# A minibinder for a cupin type-2 domain-containing protein, replacement by replacement

## The starting design

The starting design was a 73-residue helical minibinder set against a cupin type-2 domain-containing protein.

Target sequence: MTDGTKNAQKGNDMSESAFDQTFPLGEPNDAYAQYFTGQSYNALLADGSVPVSNITFEPGCRNNWHIHHGTAGGGDQILLCTAGSGWYQADGEEAVSMEPGSAIRVPAGTKHWHGAKADSWFSHVAFITPGEGLRNEWLEPVSDDEYPTRQQNGQNA

Starting binder sequence: MPELSIAEFAREAPRDILAVSQVYGGDMTYDELRELMRERFEGRRDPNGVDLAAFAASLSDEDLDRVFALLMI

This is the structural model for those sequences.
């Protein structure tokens, strides 16, 4: 019994139905599509002086290299992995695995990227420390050669 | 009178706001940013008729930081 319905269901349904998480998936992250490889989602969890969002990445999805800017203590990004498995990489450093419970502070001015591992969904809560001159600088895509599908064992080899 | 919140503004034209923020660099002042947004949104209204250029020009420095905090993911 190898009909295409089961294969199609497995491909699509596993993307959505296989990923249980505590916070809402939210909406497709269409405004940022040009700065991402793959599909991501954004749910605003709390608004105010420090907006807090849940960002979800489908397997293989990652943002481009980018920089968060800010002064007066602002522009650091806090990433708290709550579900799935992902990567974080600062320019010039090895990619590090993010698992539920992982917490990363990305200092303002750091060129970096983050996203799901090739075989996993990934969600993190994110917010930016308050301050002045807050903005993103989006840079190049993370190429397939840089993306650690070849190096899933590198962190534990 | 139609109203527009900071969060609604950030969602109304996120691609345009992001594009303005890509104009260089750490040197852009808040006044320059407001002016670039005013120019980008000239002649544009949200679905409820709010003049987006006037709205952007009225944002305080603190409000601008809140817009970008919402858009930094």
């Amino acid at each position: 019994m190898t009909d295409g319905t089961k294969n199609a269901q497995k491909g699509n349904d596993m993307s959505e139905s296989a990923f249980d998480q505590t916070f809402p998936l939210g909406e497709p992250n269409d405004a940022y599509a040009q700065y991402f490889t793959g599909q991501s989602y954004n749910a605003l969890l709390a608004d105010g002086s420090v907006p807090v969002s849940n960002i979800t990445f489908e397997p293989g999805c990652r943002n481009n290299w980018h920089i968060h800017h800010g002064t007066a203590g602002g522009g650091d990004q806090i990433l708290l992995c709550t579900a799935g498995s992902g990567w974080y990489q600062a320019d010039g450093e090895e990619a590090v695995s993010m698992e539920p419970g992982s917490a990363i502070r990305v200092p303002a001015g750091t060129k970096h990227w983050h996203g799901a591992k090739a075989d996993s969904w990934f969600s993190h809560v994110a917010f930016i420390t308050p301050g002045e001159g807050l903005r993103n600088e989006w840079l190049e895509p993370v190429s397939d050669d840089e993306y650690p599908t070849r190096q899933q064992n590198g962190q534990n080899a | 009178m139609p109203e527009l919140s900071i969060a609604e503004f950030a969602r109304e034209a996120p691609r345009d706001i992001l594009a303005v923020s890509q104009v260089y660099g750490g040197d852009m002042t808040y006044d320059e940013l407001r002016e670039l947004m005013r120019e980008r949104f000239e002649g544009r209204r949200d679905p409820n008729g709010v003049d987006l250029a006037a709205f952007a020009a009225s944002l305080s420095d603190e409000d601008l930081d809140r817009v970008f905090a919402l858009l930094m993911i």

Binder helix 2 lay across target Ala31, Tyr32 and Tyr35, using Pro14, Arg15 and Leu18, while binder Gln22 reached target Trp138. Helix 5, including binder Asp65, Phe68, Ala69 and Leu70, ran between the target's Glu132–Arg135 stretch and its Leu44 and Pro51. At the binder's tip, Met72 nestled among target His68, Ile128 and Leu134–Asn136, and Ile73 met target Tyr32, Phe36 and Ile55.

All structures and binding outcomes here were computed, not measured. Each mutant was compared with the parent sequence, meaning the best design up to that point. Replacements always refer to the binder.

## Phe68Met

Phe68Met — predicted call: better. In helix 5, the phenylalanine had rested against target Leu134 and Arg135; methionine kept only Leu134. Elsewhere, binder Arg66 gained a hydrogen bond to the backbone of target Gly48, binder Leu18 reached target Ala31, and the binder's Ile73 backbone bonded to target Gln77, although binder Gly25 lost its bond to target Arg135. A slimmer, flexible hydrophobic side chain may have let the binder settle more comfortably. This mutant became the parent sequence.

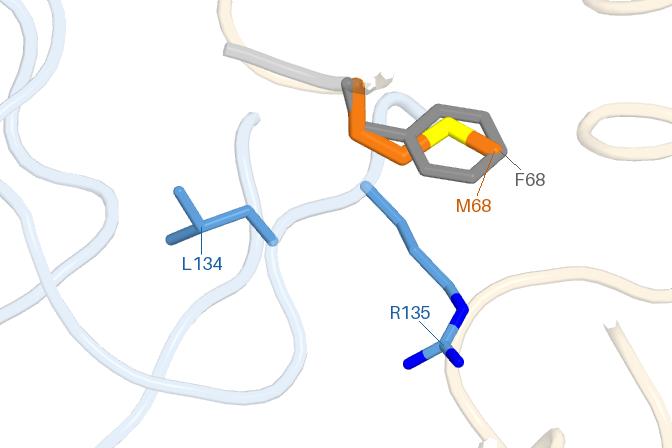
Phe68Met beside target Leu134 and Arg135, with the old side chain in gray, the new one in orange and target residues in blue. The close-ups each come from a single predicted structure, whose polar contacts are dashed; the text follows the consensus of the predictions, so the two can differ.

## Arg66Glu and Ala69Glu

With Arg66Glu and Ala69Glu applied, binding was predicted to be greatly reduced. Arg66, in helix 5, had formed a salt bridge with target Asp47 besides its bond to Gly48, and Ala69 had touched target Pro51. The mutant could not be placed reliably, so its contacts were unknown. One acid facing an aspartate and another facing a nonpolar ring could each have been costly.

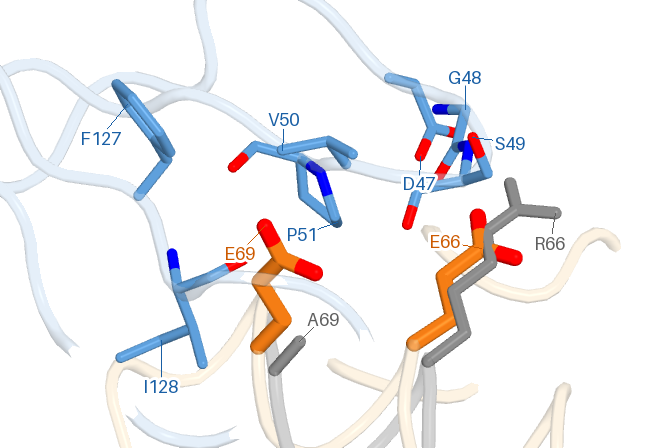
Arg66Glu and Ala69Glu laid onto the earlier design's pose, near target Asp47, Gly48 and Pro51.

## Leu18Val and Asp65Lys

The Leu18Val and Asp65Lys mutant was expected to bind far less avidly than the parent sequence. In helix 2, valine touched target Tyr32 and Tyr35, where leucine had touched Ala31 and Tyr32. In helix 5, Asp65 had hydrogen-bonded to the backbone of target Gly133 and Leu134; lysine traded those bonds for a salt bridge with target Glu132. The new charge pair apparently did not offset the losses, though the two replacements could not be separated.

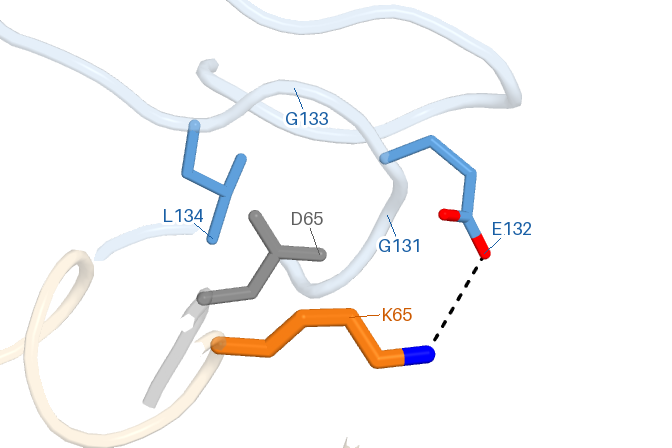
Asp65Lys beside the target loop from Gly131 to Leu134.

## Leu18Lys and Ile73Val

Leu18Lys with Ile73Val — predicted call: far worse. Leu18 had covered target Ala31 and Tyr32, and Ile73 had fitted against target Tyr32, Phe36 and Ile55. No dependable arrangement emerged for the mutant. Adding a charge at one hydrophobic contact and trimming a carbon from another may have weakened both sides of the hold on Tyr32.

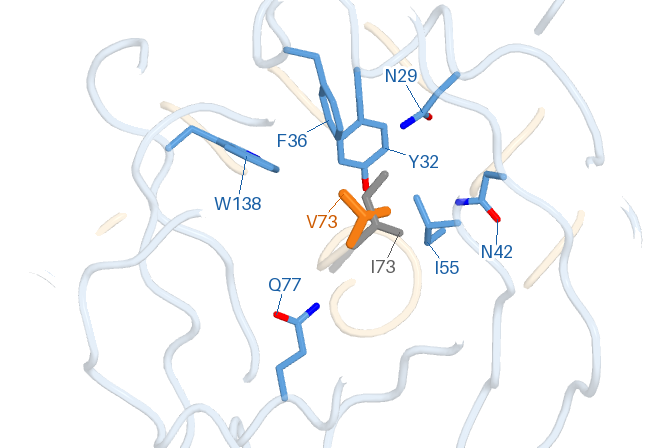
Ile73Val among target residues including Tyr32, Phe36 and Ile55.

## Asp65Gln and Ala69Ile

With Asp65Gln and Ala69Ile applied, modelled binding fell sharply. Glutamine bonded to the backbone of target Gly131 instead of Gly133 and Leu134. Isoleucine kept alanine's contact with target Pro51 and added Ile128 and Leu134, but binder Ile73 lost target Phe36 and Gln77. The extra hydrophobic contact did not rescue the pair, perhaps because the aspartate's bonds were gone or because the added bulk shifted the binder's tip.

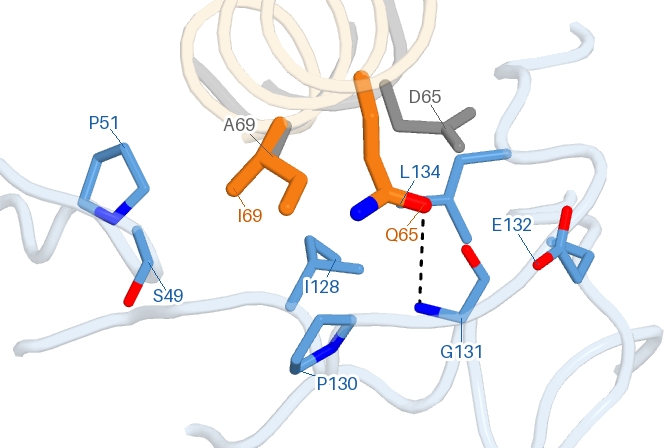
Asp65Gln and Ala69Ile near target Pro51, Ile128, Gly131 and Leu134.

## Gly25Trp and Arg66Asp

The Gly25Trp and Arg66Asp mutant was predicted to bind much more weakly than the parent sequence. Gly25, in the loop after helix 2, had only grazed target Arg135, while Arg66 had paired with target Asp47. The mutant's position on the target was uncertain. Tryptophan may have crowded the loop, but reversing the charge opposite Asp47 could have been enough by itself.

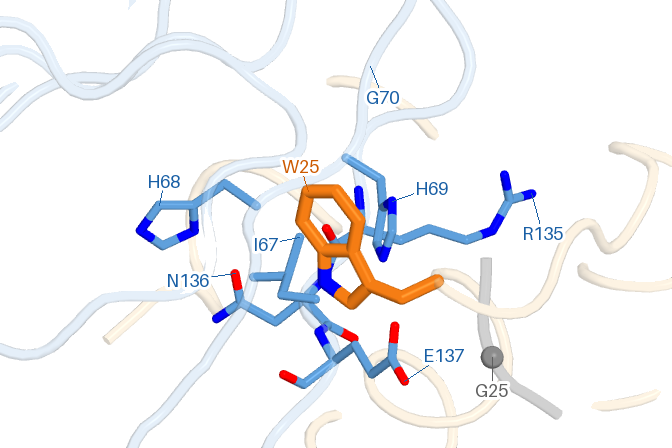
Gly25Trp laid onto the earlier design's pose, near target His68, Arg135 and Asn136.

## Arg66Gln

Arg66Gln — predicted call: far worse. Glutamine preserved the hydrogen bond to the target's Gly48 backbone but could not form the salt bridge with Asp47. Binder Gln22 and Ile73 also lost their bonds to target Trp138 and Gln77. This single replacement suggested that hydrogen bonding was insufficient here and that the positive charge mattered, in keeping with both acidic replacements at this position.

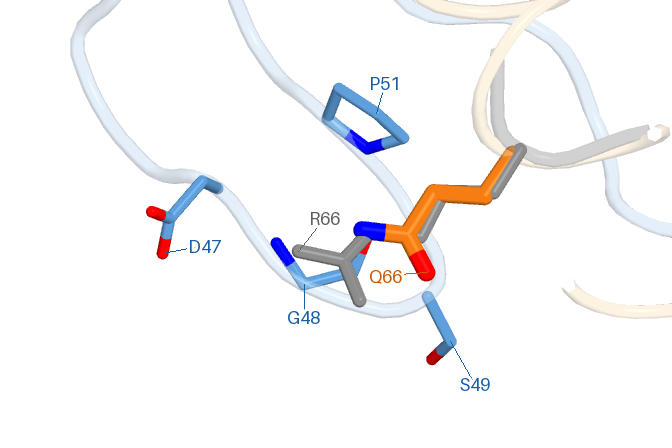
Arg66Gln beside target Asp47, Gly48, Ser49 and Pro51.

## Asp65Ser

With Asp65Ser applied, predicted binding dropped steeply. Serine only brushed target Gly131 and Leu134, losing the aspartate's bonds to the Gly133 and Leu134 backbone. A carboxylate can accept hydrogen bonds from consecutive backbone NH groups, a job that a short hydroxyl side chain does poorly. That loss probably also contributed in the lysine and glutamine mutants.

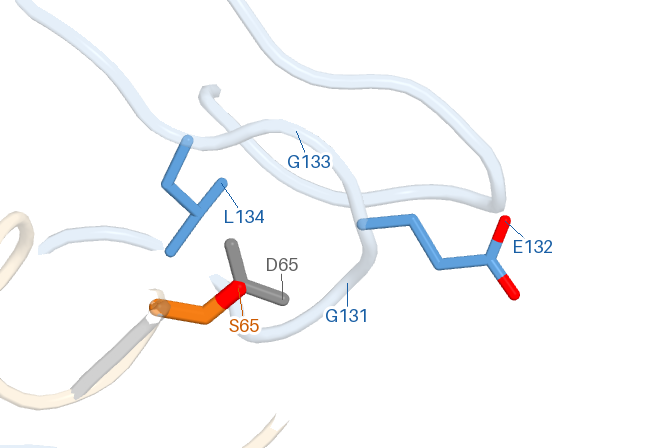
Asp65Ser beside target Gly131, Glu132, Gly133 and Leu134.

## Gln22Glu and Gly25Thr

The Gln22Glu and Gly25Thr mutant was expected to bind far more avidly than the parent sequence. In helix 2, Gln22 had leaned on target Trp138 and bonded to its backbone; glutamate instead hydrogen-bonded to target Tyr35. Thr25, like glycine, made only glancing contact with target Arg135. A carboxylate is a good partner for a tyrosine hydroxyl, and threonine may have stiffened the loop, but neither replacement was tested alone. Both were carried forward with Met68 as the new parent sequence.

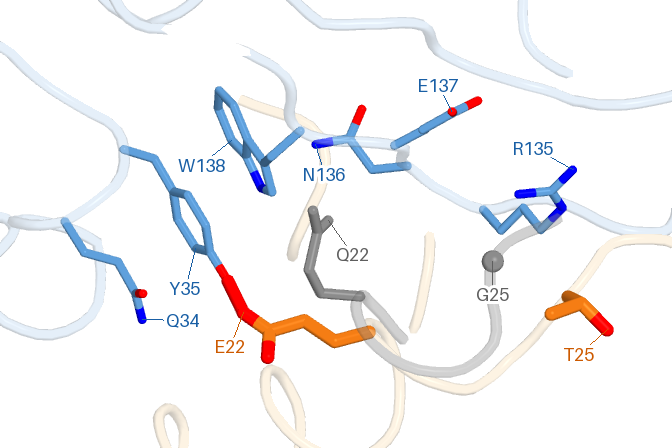
Gln22Glu and Gly25Thr near target Tyr35, Arg135 and Trp138.

## Glu12Asn and Leu70Phe

Glu12Asn with Leu70Phe — predicted call: no real difference. Position 12, in helix 1, had no lasting target contact with either residue. In helix 5, phenylalanine kept leucine's contact with target Pro51 and extended to Leu44. This nonpolar patch seemed to accept a ring without rewarding it, and the parent sequence stayed.

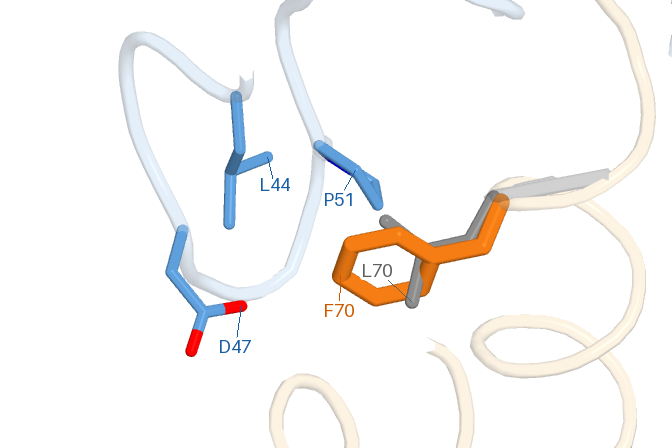
Leu70Phe beside target Leu44, Asp47 and Pro51.

## Asp65Tyr and Ile73His

With Asp65Tyr and Ile73His applied, binding was predicted to be much weaker. Tyrosine spread over target Pro51, Thr129, Pro130 and Leu134 and bonded to the Ile128 backbone, but gave up the aspartate's bonds. Histidine hydrogen-bonded to target Tyr32 and Asn42 while losing isoleucine's contact with Ile55. Binder Tyr30 also lost its bond to target Gly133. The many new contacts apparently could not substitute for the old ones; how much histidine contributed was unresolved.

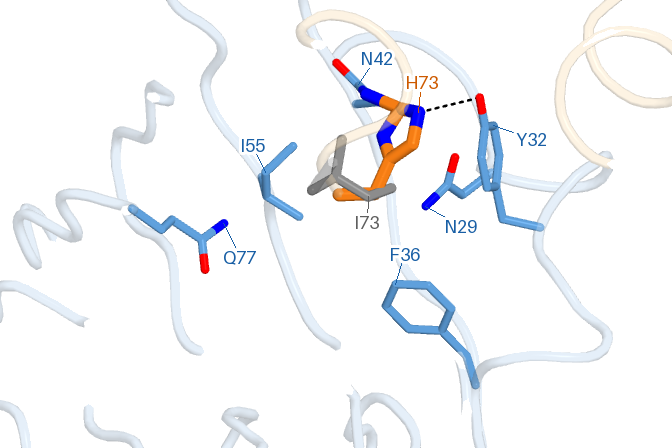
Ile73His among target Tyr32, Phe36, Asn42 and Ile55.

## Arg11Gln and Leu70Phe

The Arg11Gln and Leu70Phe mutant was expected to bind about as well as the parent sequence. In helix 1, glutamine just reached target Leu44, where arginine had made no steady contact. Phe70 again added Leu44 to its Pro51 contact, and its backbone bonded to target Tyr32, while binder Arg66 no longer rested against target Gly48. These small shifts brought no evident net gain, and neither replacement was kept.

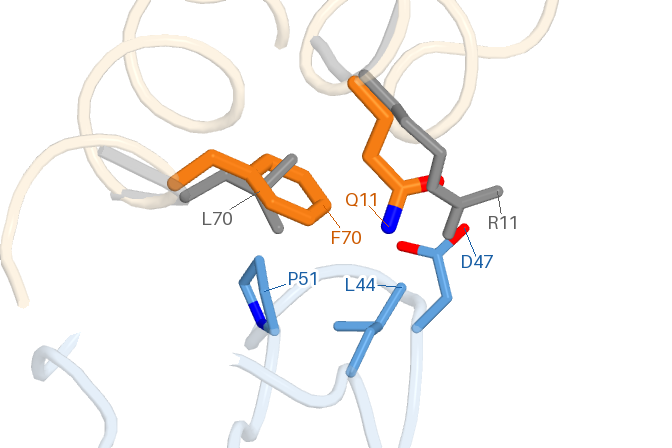
Leu70Phe and Arg11Gln near target Leu44, Asp47 and Pro51.

## Asp65Gly

Asp65Gly — predicted call: far worse. Glycine removed the side chain that had engaged the target's Gly133 and Leu134 backbone, and the mutant had no trustworthy placement. Glycine can also destabilize a helix, but the loss of the carboxylate was the feature shared by every replacement at this position.

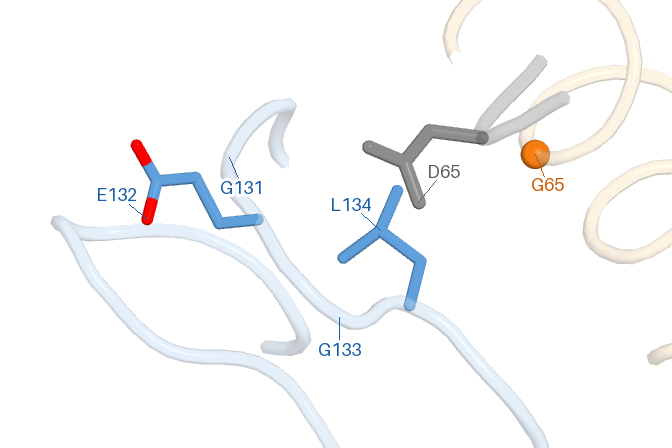
Asp65Gly beside the target's Gly131–Leu134 loop.

## Asp63Glu

With Asp63Glu applied, predicted binding was maintained. Although close to Asp65 in helix 5, neither acid at position 63 held a target contact. Lengthening the side chain while keeping its charge presumably changed little at the interface.

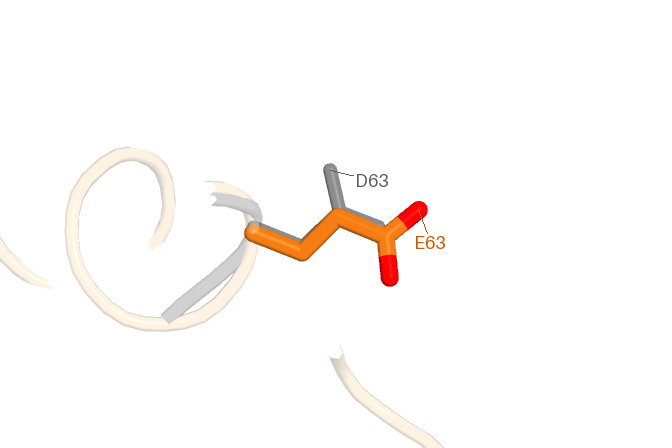
Asp63Glu, with no target residue close enough to be drawn.

## Arg11Gln

The Arg11Gln mutant was predicted to bind much like the parent sequence. Glutamine again skimmed target Leu44, which arginine had not steadily touched. Unlike Arg66, this arginine had no charged partner on the target, which probably explained why its charge was dispensable.

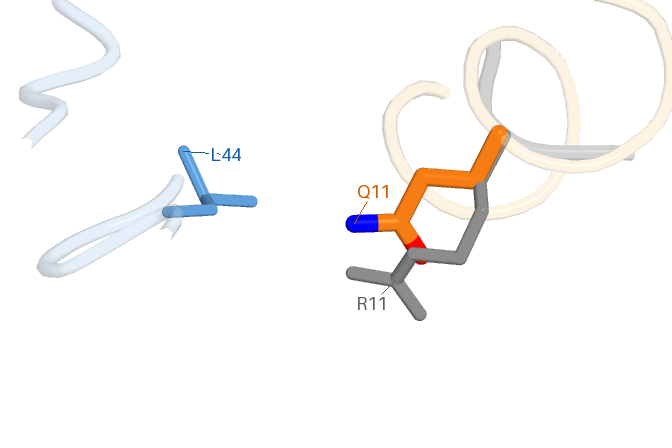
Arg11Gln near target Leu44.

## Arg11Gln and Asp46Ser

Arg11Gln with Asp46Ser — predicted call: essentially no difference. Gln11 made the same faint contact with target Leu44, and position 46, in a binder loop, had no stable target contact before or after. Both charges seemed to lie outside the working interface.

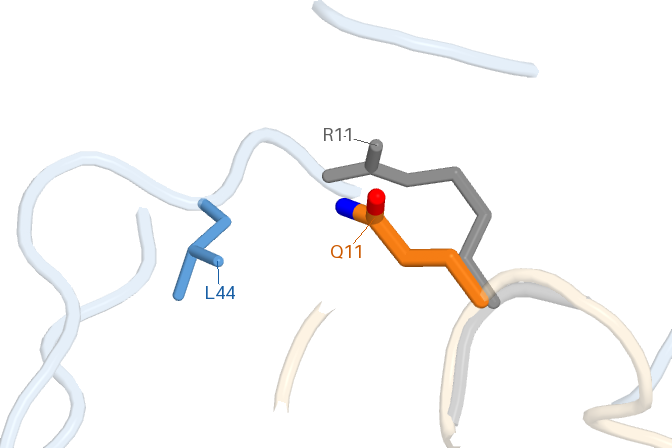
Arg11Gln in the double mutant, near target Leu44.

## Ala57Met

With Ala57Met applied, modelled binding stayed about the same. Neither residue at this helix 4 position engaged the target, so the larger hydrophobic side chain presumably had no target surface to bury.

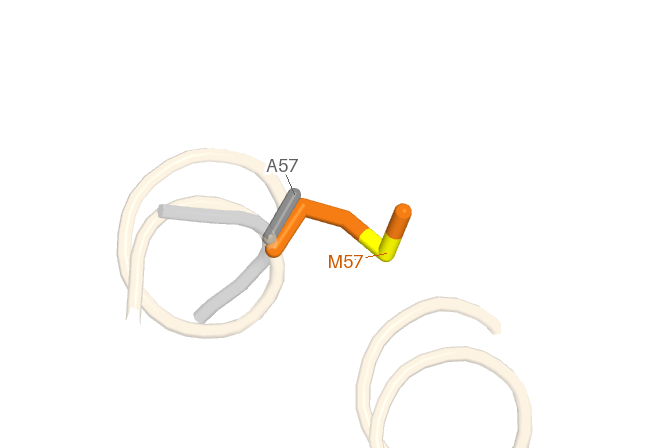
Ala57Met, with no target residue near enough to be shown.

## Asp46Ser

The Asp46Ser mutant was expected to bind about as avidly as the parent sequence. Neither aspartate nor serine in this loop made a persistent target contact, consistent with the result alongside Arg11Gln. The parent sequence was retained.

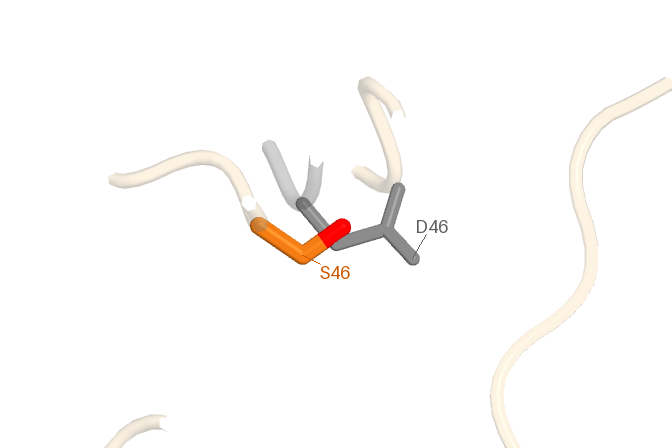
Asp46Ser, with no target residue within drawing range.

## The final design

The best design overall carried Gln22Glu, Gly25Thr and Phe68Met. It was predicted to bind far better than the starting design, with a confidently modelled interface.

Final binder sequence: MPELSIAEFAREAPRDILAVSEVYTGDMTYDELRELMRERFEGRRDPNGVDLAAFAASLSDEDLDRVMALLMI

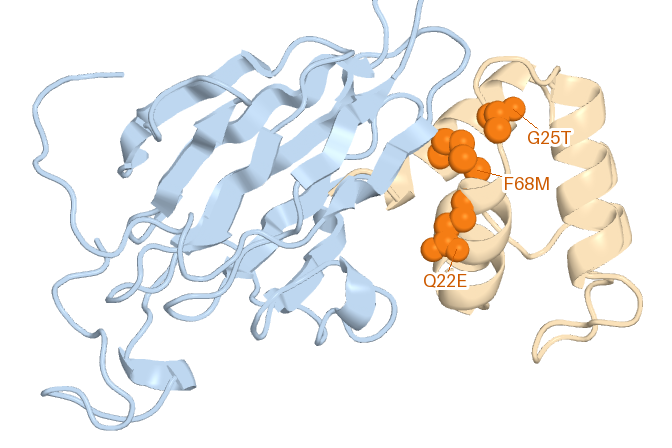
The whole final complex, with the target in pale blue, the binder in pale orange and side chains that differ from the start as orange spheres.

## What this target wants from a binder

The predictions most clearly favored two charged residues in binder helix 5: an aspartate at 65, bonding to the backbone of target Gly133 and Leu134, and an arginine at 66, pairing with target Asp47. Every mutant that replaced either fared far worse, even when it gained other contacts.

They also favored methionine over phenylalanine at binder position 68, against target Leu134, and the combination of Glu22, bonded to target Tyr35, with Thr25. Hydrophobic binder residues completed the interface: Leu18 on target Ala31, Tyr32 and Tyr35, Ile73 against target Tyr32, Phe36 and Ile55, and Met72, which was never varied, beside target His68 and Ile128. Keeping Leu18, Ala69 and Ile73 and avoiding tryptophan at 25 looked prudent, although those unfavorable replacements were only tested in pairs.

Binder position 70 accepted leucine or phenylalanine, and the replacements at 11, 12, 46, 57 and 63 made little predicted difference. Above all, the predictions argued against trading the well-matched polar contacts at 65 and 66 for bulk, neutral side chains or reversed charges.